The target is a YtkA-like domain-containing protein from Halobacteriovorax marinus.

Target sequence: MMKYLLLLSFTLLFSCGKSPLLNHETERNQSTQNQSALLSKLNFKNSELSLSIQWIKGPFSDASLENSFMIIVQDRNGNLSDIPNESEFYIWGWMPSMGHGTADDGYTERLSKGIYLQREFYFNMGGDWEINLELYKNNQSIDATKIRLDL

Starting minibinder sequence: MPRRPRTEEERRALRLRELKRQLRNLDRNKRQNIAFVKRHHPNFDDATLAEVEAYFNTRLRPEIEAEIRRLEQ

Computed backbone of the complex, before any changes:
Amino acid sequence: MMKYLLLLSFTLLFSCGKSPLLNHETERNQSTQNQSALLSKLNFKNSELSLSIQWIKGPFSDASLENSFMIIVQDRNGNLSDIPNESEFYIWGWMPSMGHGTADDGYTERLSKGIYLQREFYFNMGGDWEINLELYKNNQSIDATKIRLDL
Amino acid sequence: MPRRPRTEEERRALRLRELKRQLRNLDRNKRQNIAFVKRHHPNFDDATLAEVEAYFNTRLRPEIEAEIRRLEQ
């Protein structure tokens, strides 16, 4: 009789949000928001911009599958804003534990004011990743932030 | 047994299967991204939402369909 009570307690161990997807939702303030997505609220401190990021394709760790994501850029008043004039995004992935990058970092495209797409982004294996987002102007990094995720 | 790299045929099949899944789920994916914009921009701009919707409808869908056709050649 007591053995079946132990089975019930075992099932409760699943409640920890160790899943990369669940942990990413936890970073989004643990709401019931849609969560096939990379969720981050990030800041470019020098430019006084905030970034909100959502997956369009992926995430996929397989090197054959394209990932893509949307980047929403807002100023300090919460209005959609472009990145600084004559600057550009430089977005690149990195695995700290393995010391290597992605199979392809792809490219950034502006869809409309304050809405950018990263396209053709290819990871190459599962594990701990960083997605680094930098702004460059005149060949100098003027801002940087990063997302951490586990695939 | 050592794991071997995927063959070209296996990579093609994987891409094709995933693209078909993306096409089946495209409208749901679009709605999820629009909802994400609305949650993070409470005074959303109808023009911005229209641009996001147009990306899915006029660019992403045709791109996926074209790549499926290319891979099925």

All structures and binding outcomes here are computed predictions, not laboratory measurements.

What does L60K do to the starting design, where Leu60 in helix 2 only grazes the target's Ile56 and Lys57?

Predicted binding is far weaker, and the model cannot place the binder reliably. A positive charge near target Lys57 may be unfavorable, or the leucine may help hold the binder's helices together. The starting design remains the reference, the best design so far, on which each trial builds.

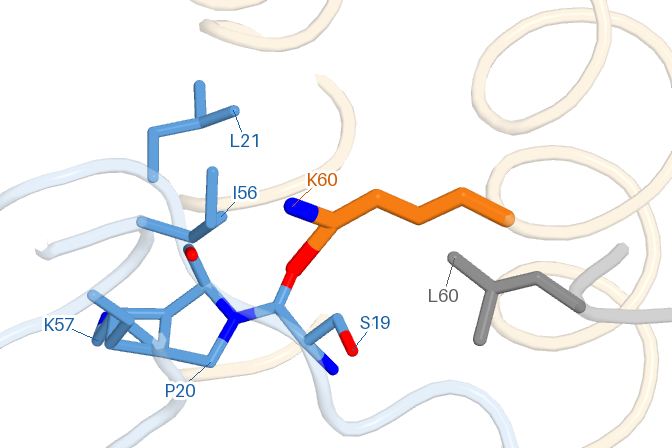
L60K near target Ile56 and Lys57, with the old side chain gray, the new one orange and target residues blue. In every panel, a dashed line is a polar contact in that particular model; some don't hold up in repeat predictions, and the text doesn't count them.

Binder Phe36, in helix 1, rests on the target's strand residues Ser52, Ile53, Gln54 and Ile72. How does F36Y fare?

This replacement is predicted to impair binding severely. Tyr36 hydrogen-bonds to target Ser52 but leaves Ile53, and the binder shifts, losing its Asn29 bond to the target's Ile56 backbone and its Asn33 contact with target Met70. Making room for the hydroxyl probably displaces helix 1.

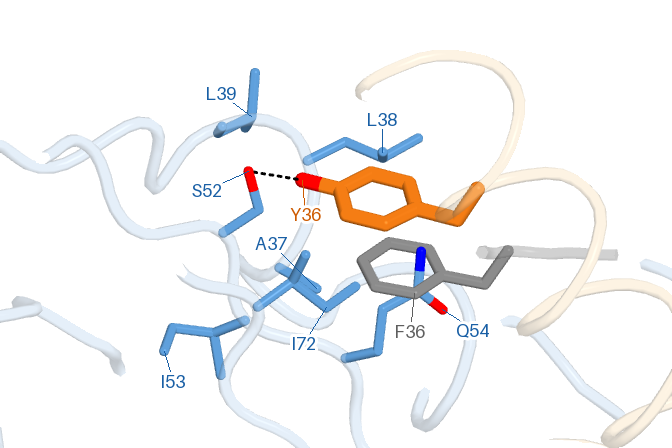
F36Y with target Ser52, Ile53, Gln54 and Ile72.

Earlier in helix 1, Arg15 lies against the target's loop residues Ser64 and Leu65. What follows from R15F?

It is expected to reduce affinity. Phe15 only brushes those residues, the pose moves, and binder Arg11 loses target Ser64. A flexible, polar arginine may suit this loop better than a rigid ring.

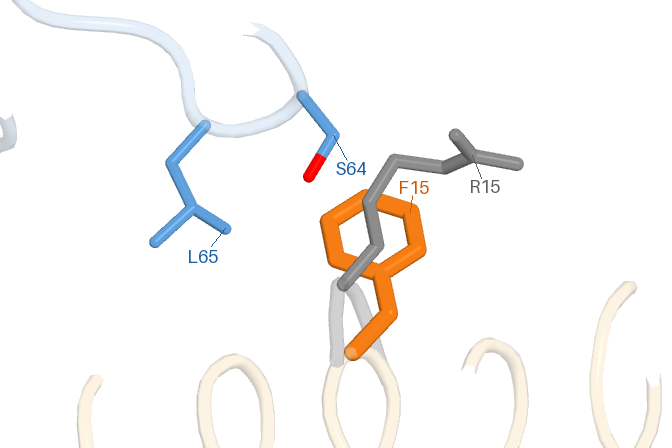
R15F beside target Ser64 and Leu65.

How does N33H affect the design, given that Asn33 in helix 1 sits against target Met70?

Predicted binding is much weaker. His33 trades Met70 for contact with target Gln54 and Ile56, hydrogen-bonding to Gln54 and the Trp55 backbone. The binder shifts, and although its His41 gains a bond to target Gln74, its Asn29 bond and some contacts near the start of helix 1 disappear. The new hydrogen bonds apparently cannot repay the disturbed fit.

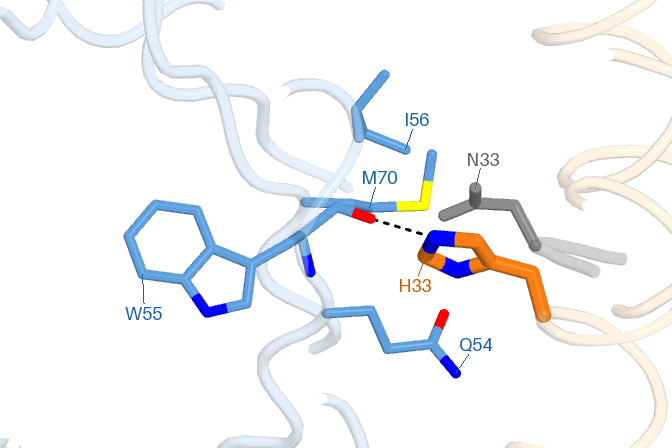
N33H among target Gln54, Trp55, Ile56 and Met70.

Gln22 in helix 1 leans on target Lys57. What is the effect of Q22W?

The replacement is predicted to diminish binding sharply. Trp22 still meets Lys57, but binder Glu18 loses target Phe60 and binder Thr48 loses target Ile115. The bulky indole finds no new partner and may disturb packing elsewhere.

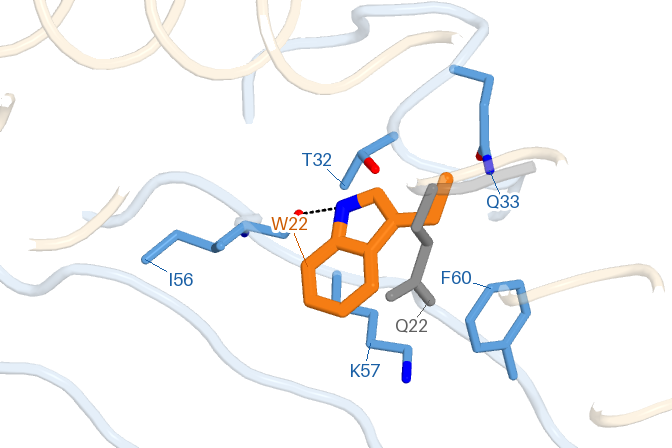
Q22W near target Ile56, Lys57 and Phe60.

In helix 2, binder Glu51 touches the target's strand residue Ser112. What happens with E51T?

Predicted binding is stronger, and this variant becomes the reference. The pose adjusts, with Thr51 lying against target Leu111. A short, uncharged side chain with a methyl group plausibly suits that hydrophobic neighbor better than a carboxylate does.

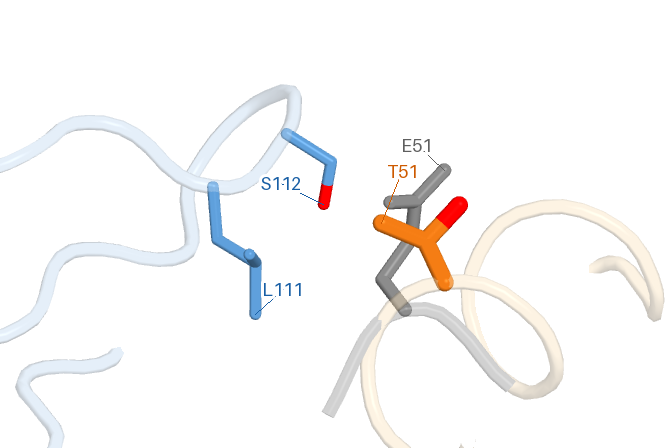
E51T with target Leu111 and Ser112.

Binder Arg15 now only skims target Ser64 and Leu65, while Pro5 in the opening loop and Arg17 in helix 1 have no lasting target contact. How does P5W/R15G/R17T compare?

The combination is predicted to impair binding and is dropped. Trp5 and Thr17 find no steady partner, Gly15 grazes target Leu65, and the shifted pose brings binder Thr51 against target Ser112. Glycine may destabilize helix 1, though the trial does not isolate it.

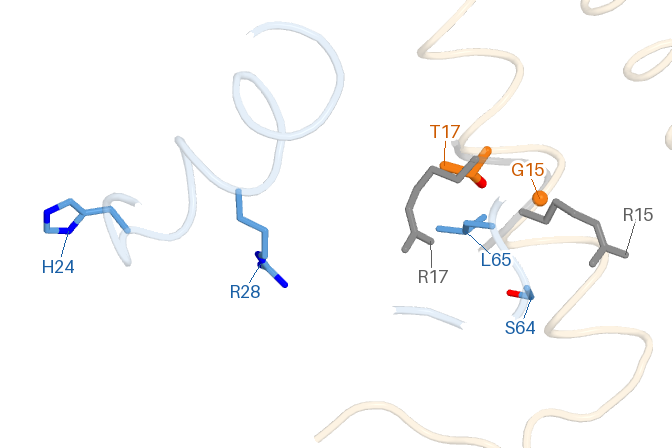
R15G and R17T with target His24, Arg28, Ser64 and Leu65.

In helix 1, Leu14 contacts target Asp62 and Leu65, and Arg17 has no steady partner. Binder His40 touches target Ile72, hydrogen-bonds to Ser52 and uses its backbone to bond to Gln74. What does L14Y/R17Q/H40L do?

Predicted binding is about the same, so the reference stands. Tyr14 keeps the leucine's partners, Gln17 stays free, and binder His41 moves from target Leu80 to Gly78. Leu40 covers target Ser52 and Ile72 without the histidine's hydrogen bonds, suggesting that those bonds are dispensable in this combination.

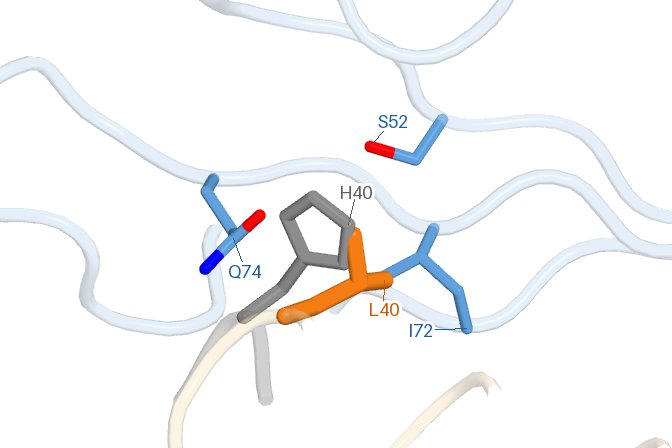
H40L beside target Ser52, Ile72 and Gln74.

Gln32 in helix 1 scarcely reaches target Gln54, His41 in the binder's connecting loop rests on target Leu80, and Tyr55 in helix 2 covers target Leu111 and Leu117. What comes of Q32R/H41A/Y55W?

Together they are predicted to boost binding, and all three enter the reference. Arg32 hydrogen-bonds to target Gln54 and the target's Trp55 backbone, while Ala41 retains Leu80. The binder's Trp55 adds target Ile56 and Arg119 to the tyrosine's partners. Binder Asn43 also gains a bond to target Asn79, though His40 loses target Ile72. Arginine's reach, a smaller loop residue or a broader ring could each contribute.

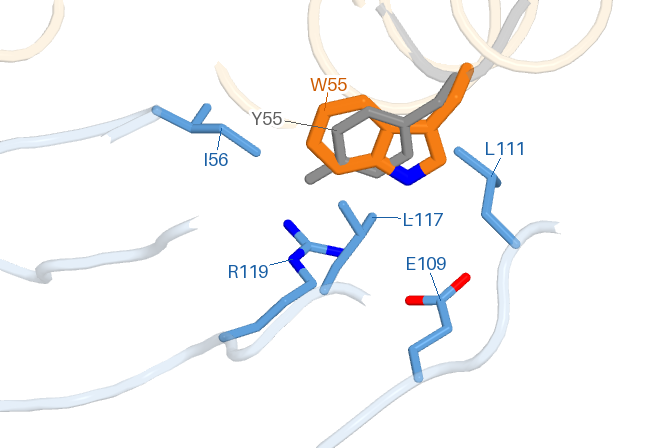
Y55W with target Ile56, Leu111, Leu117 and Arg119, the old binder laid onto the new pose.

With binder Trp55 spanning target Ile56, Leu111, Leu117 and Arg119, what does the reversal W55Y do alone?

Expected affinity is essentially unchanged, and the reference keeps tryptophan. Tyr55 holds only Leu111 and Leu117, and binder Arg32, Val37 and Val52 lose their links to target Gln54, Ile115 and Met70, respectively. Either ring seems sufficient, so the preceding gain probably owes more to Q32R, H41A or both.

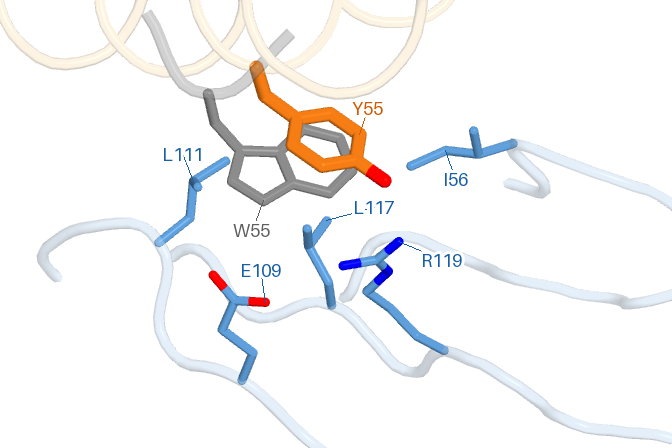
W55Y with target Ile56, Leu111, Leu117 and Arg119.

Val37 in helix 1 nestles against target Ile72 and Ile115, the binder's loop residue Pro42 grazes target Gln74, and Arg69 in helix 2 has no steady partner. How does V37A/P42G/R69A fare?

Predicted binding holds level, and nothing is carried forward. Ala37 hardly reaches Ile72, Ala69 stays free, and binder Asn33 and Val52 leave target Met70. Gly42 makes a backbone-to-backbone hydrogen bond with target Gly78, while binder Asn43 switches its bond from target Asn79 to the Leu80 backbone. A better-fitting loop may offset the lost hydrophobic contact.

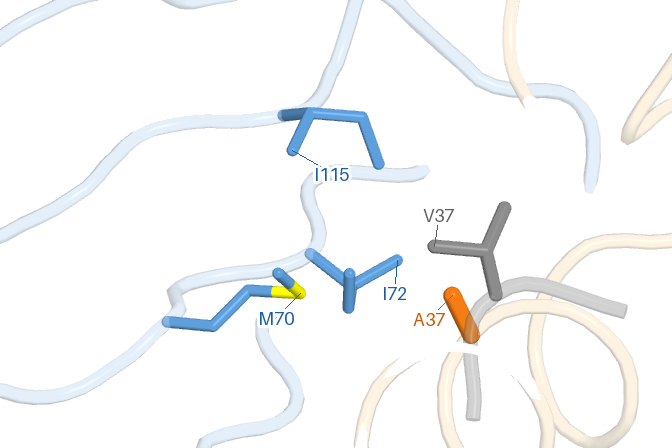
V37A near target Met70, Ile72 and Ile115.

What does V52I change, given that Val52 in helix 2 already meets target Met70?

It leaves expected affinity about where it was, and valine stays. Binder Ile52 reaches target Leu111 and Ile115 as well as Met70, and binder Ala41 picks up target Gln74. There seems to be room for the extra carbon, but the added contacts bring no clear benefit.

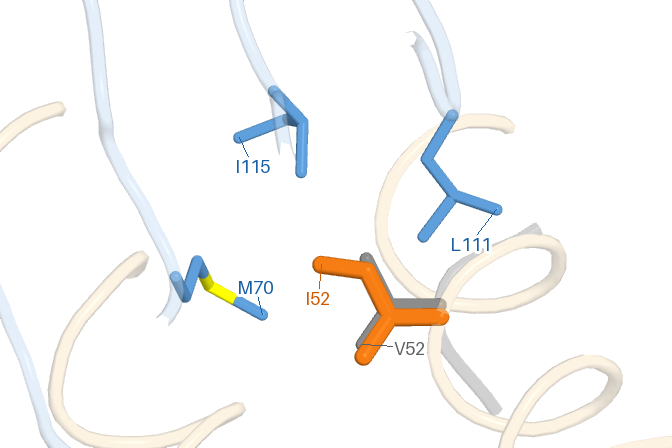
V52I among target Met70, Leu111 and Ile115.

Binder Arg32 bonds to target Gln54 and the target's Trp55 backbone, Ala41 touches target Leu80, and Glu63 in helix 2 forms a salt bridge with target Arg119. What results from R32H/A41L/E63S?

The set is expected to reduce affinity greatly, and no dependable pose emerges. Histidine lacks arginine's reach, leucine may crowd the loop, and serine cannot form the salt bridge, but their effects cannot be separated.

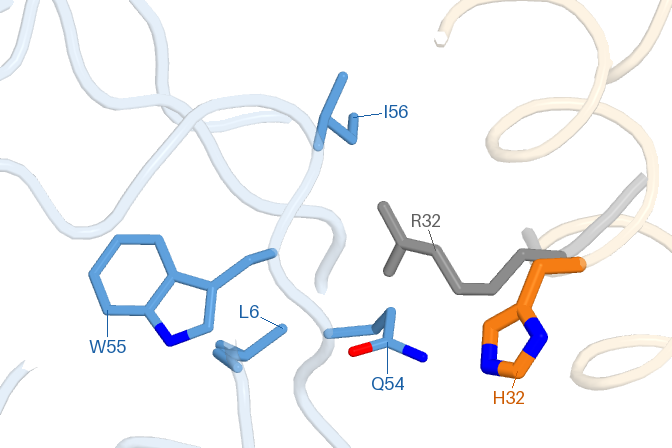
R32H near target Gln54, Trp55 and Ile56, the variant laid onto the earlier design's pose.

Binder Phe36 lies across target Ser52, Ile53, Gln54 and Ile72, while in helix 2 Phe56 meets target Ile56 and Glu63 pairs with target Arg119. How does F36Y/F56Q/E63D compare?

Predicted binding is far weaker, with the binder's position left uncertain. F36Y was damaging alone and may be enough to explain this. Glutamine also removes a hydrophobic ring from beside target Ile56, and aspartate may fall short of Arg119.

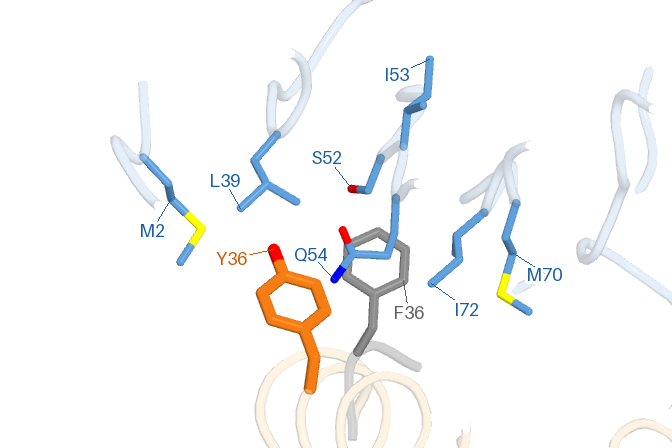
F36Y near target Ser52, Ile53, Gln54 and Ile72, the variant laid onto the earlier design's pose.

Along helix 1, Leu14 touches target Asp62 and Leu65, Asn33 meets target Met70, and His40 bonds to target Ser52 and Gln74. What happens with L14K/N33Y/H40V?

These replacements are predicted to diminish binding drastically, leaving no trustworthy pose to inspect. Tyr33 is a plausible cause, since histidine also fared badly there and both are larger than asparagine. Lys14 and Val40 may contribute too.

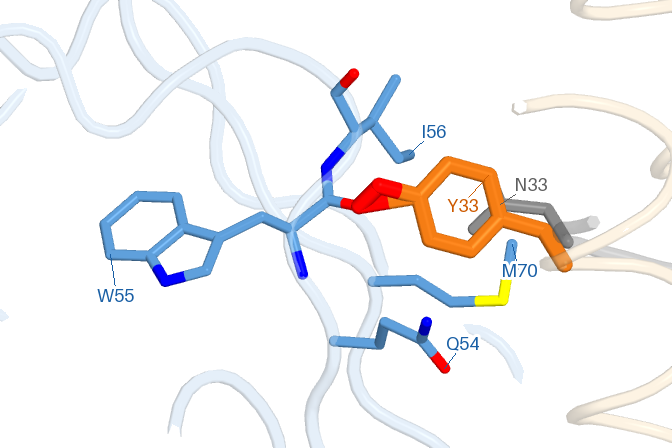
N33Y among target Gln54, Trp55, Ile56 and Met70.

Binder Gln22 rests on target Lys57, Arg39 in helix 1 has no lasting contact, and Arg59 in helix 2 forms a salt bridge with target Glu109 close to the like-charged Arg119. What does Q22Y/R39V/R59H do?

There is little change in predicted binding, and the reference is kept. Tyr22 lies against target Ile56 and Lys57 and bonds to the Ile56 backbone, which binder Asn29 releases. Binder Arg32 loses its bond to target Gln54, Val37 leaves target Ile115, and Val39 stays free. His59 only skims Arg119, so reduced repulsion may balance the lost salt bridge. Tyrosine's hydrogen bond may explain why it is tolerated here when tryptophan at position 22 was not.

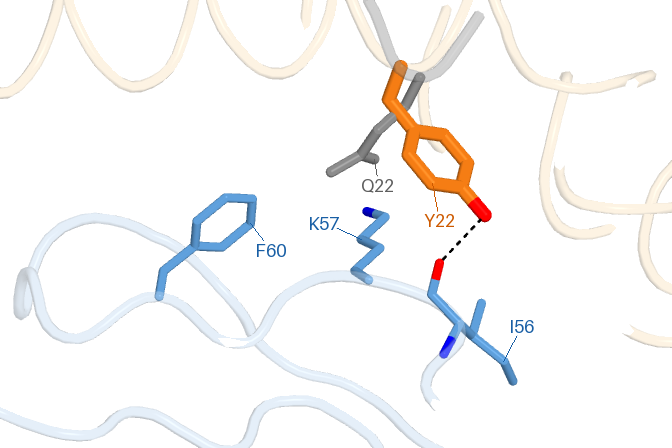
Q22Y with target Ile56, Lys57 and Phe60.

Binder Arg15 touches target Ser64, His40 bonds to target Ser52 and Gln74, and the binder's Trp55 covers target Ile56, Leu111, Leu117 and Arg119. What follows from R15D/H40K/W55N?

The combination is predicted to impair binding heavily, and the model settles on no reliable arrangement. Small, polar asparagine probably cannot cover the target's leucines as tyrosine and tryptophan do. The charge changes at binder positions 15 and 40 may add to the loss.

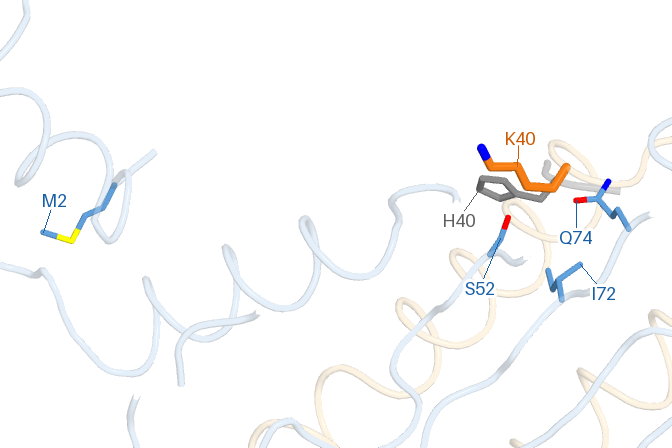
H40K beside target Ser52, Ile72 and Gln74.

The best design overall carries Q32R/H41A/E51T/Y55W. Its predicted binding is far stronger than that of the starting design, and its interface is modelled with confidence.

Final sequence: MPRRPRTEEERRALRLRELKRQLRNLDRNKRRNIAFVKRHAPNFDDATLATVEAWFNTRLRPEIEAEIRRLEQ

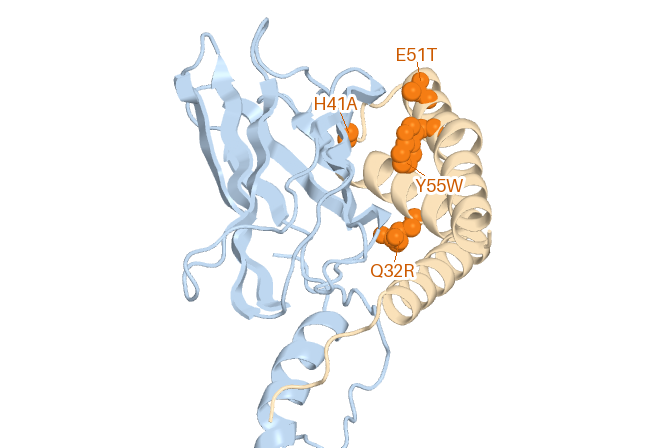
The final complex, with the target pale blue, the binder pale orange and the side chains that differ from the start as orange spheres.

The predictions favor a binder that covers the hydrophobic residues on the target's strands. That means phenylalanine at binder position 36 against target Ile53 and Ile72, tyrosine or tryptophan at 55 over target Leu111 and Leu117, and threonine rather than glutamate at 51. Valine or isoleucine at 52 serves against target Met70, and the best design keeps Phe56 against target Ile56, along with Leu60.

Around this core, they favor a compact asparagine at 33, arginine at 15 by the target's Ser64 loop, and Arg32 reaching the target's backbone together with a small Ala41, a pair whose separate contributions are unknown. The salt bridge from binder Glu63 to target Arg119 seems worth keeping, although it is never tested alone.

The predictions argue against tyrosine at binder position 36, lysine at 60, tryptophan at 22 and rings at 33. They also caution against judging a replacement by its own new contacts, since a fresh hydrogen bond can come at the cost of the fit along the rest of the helix.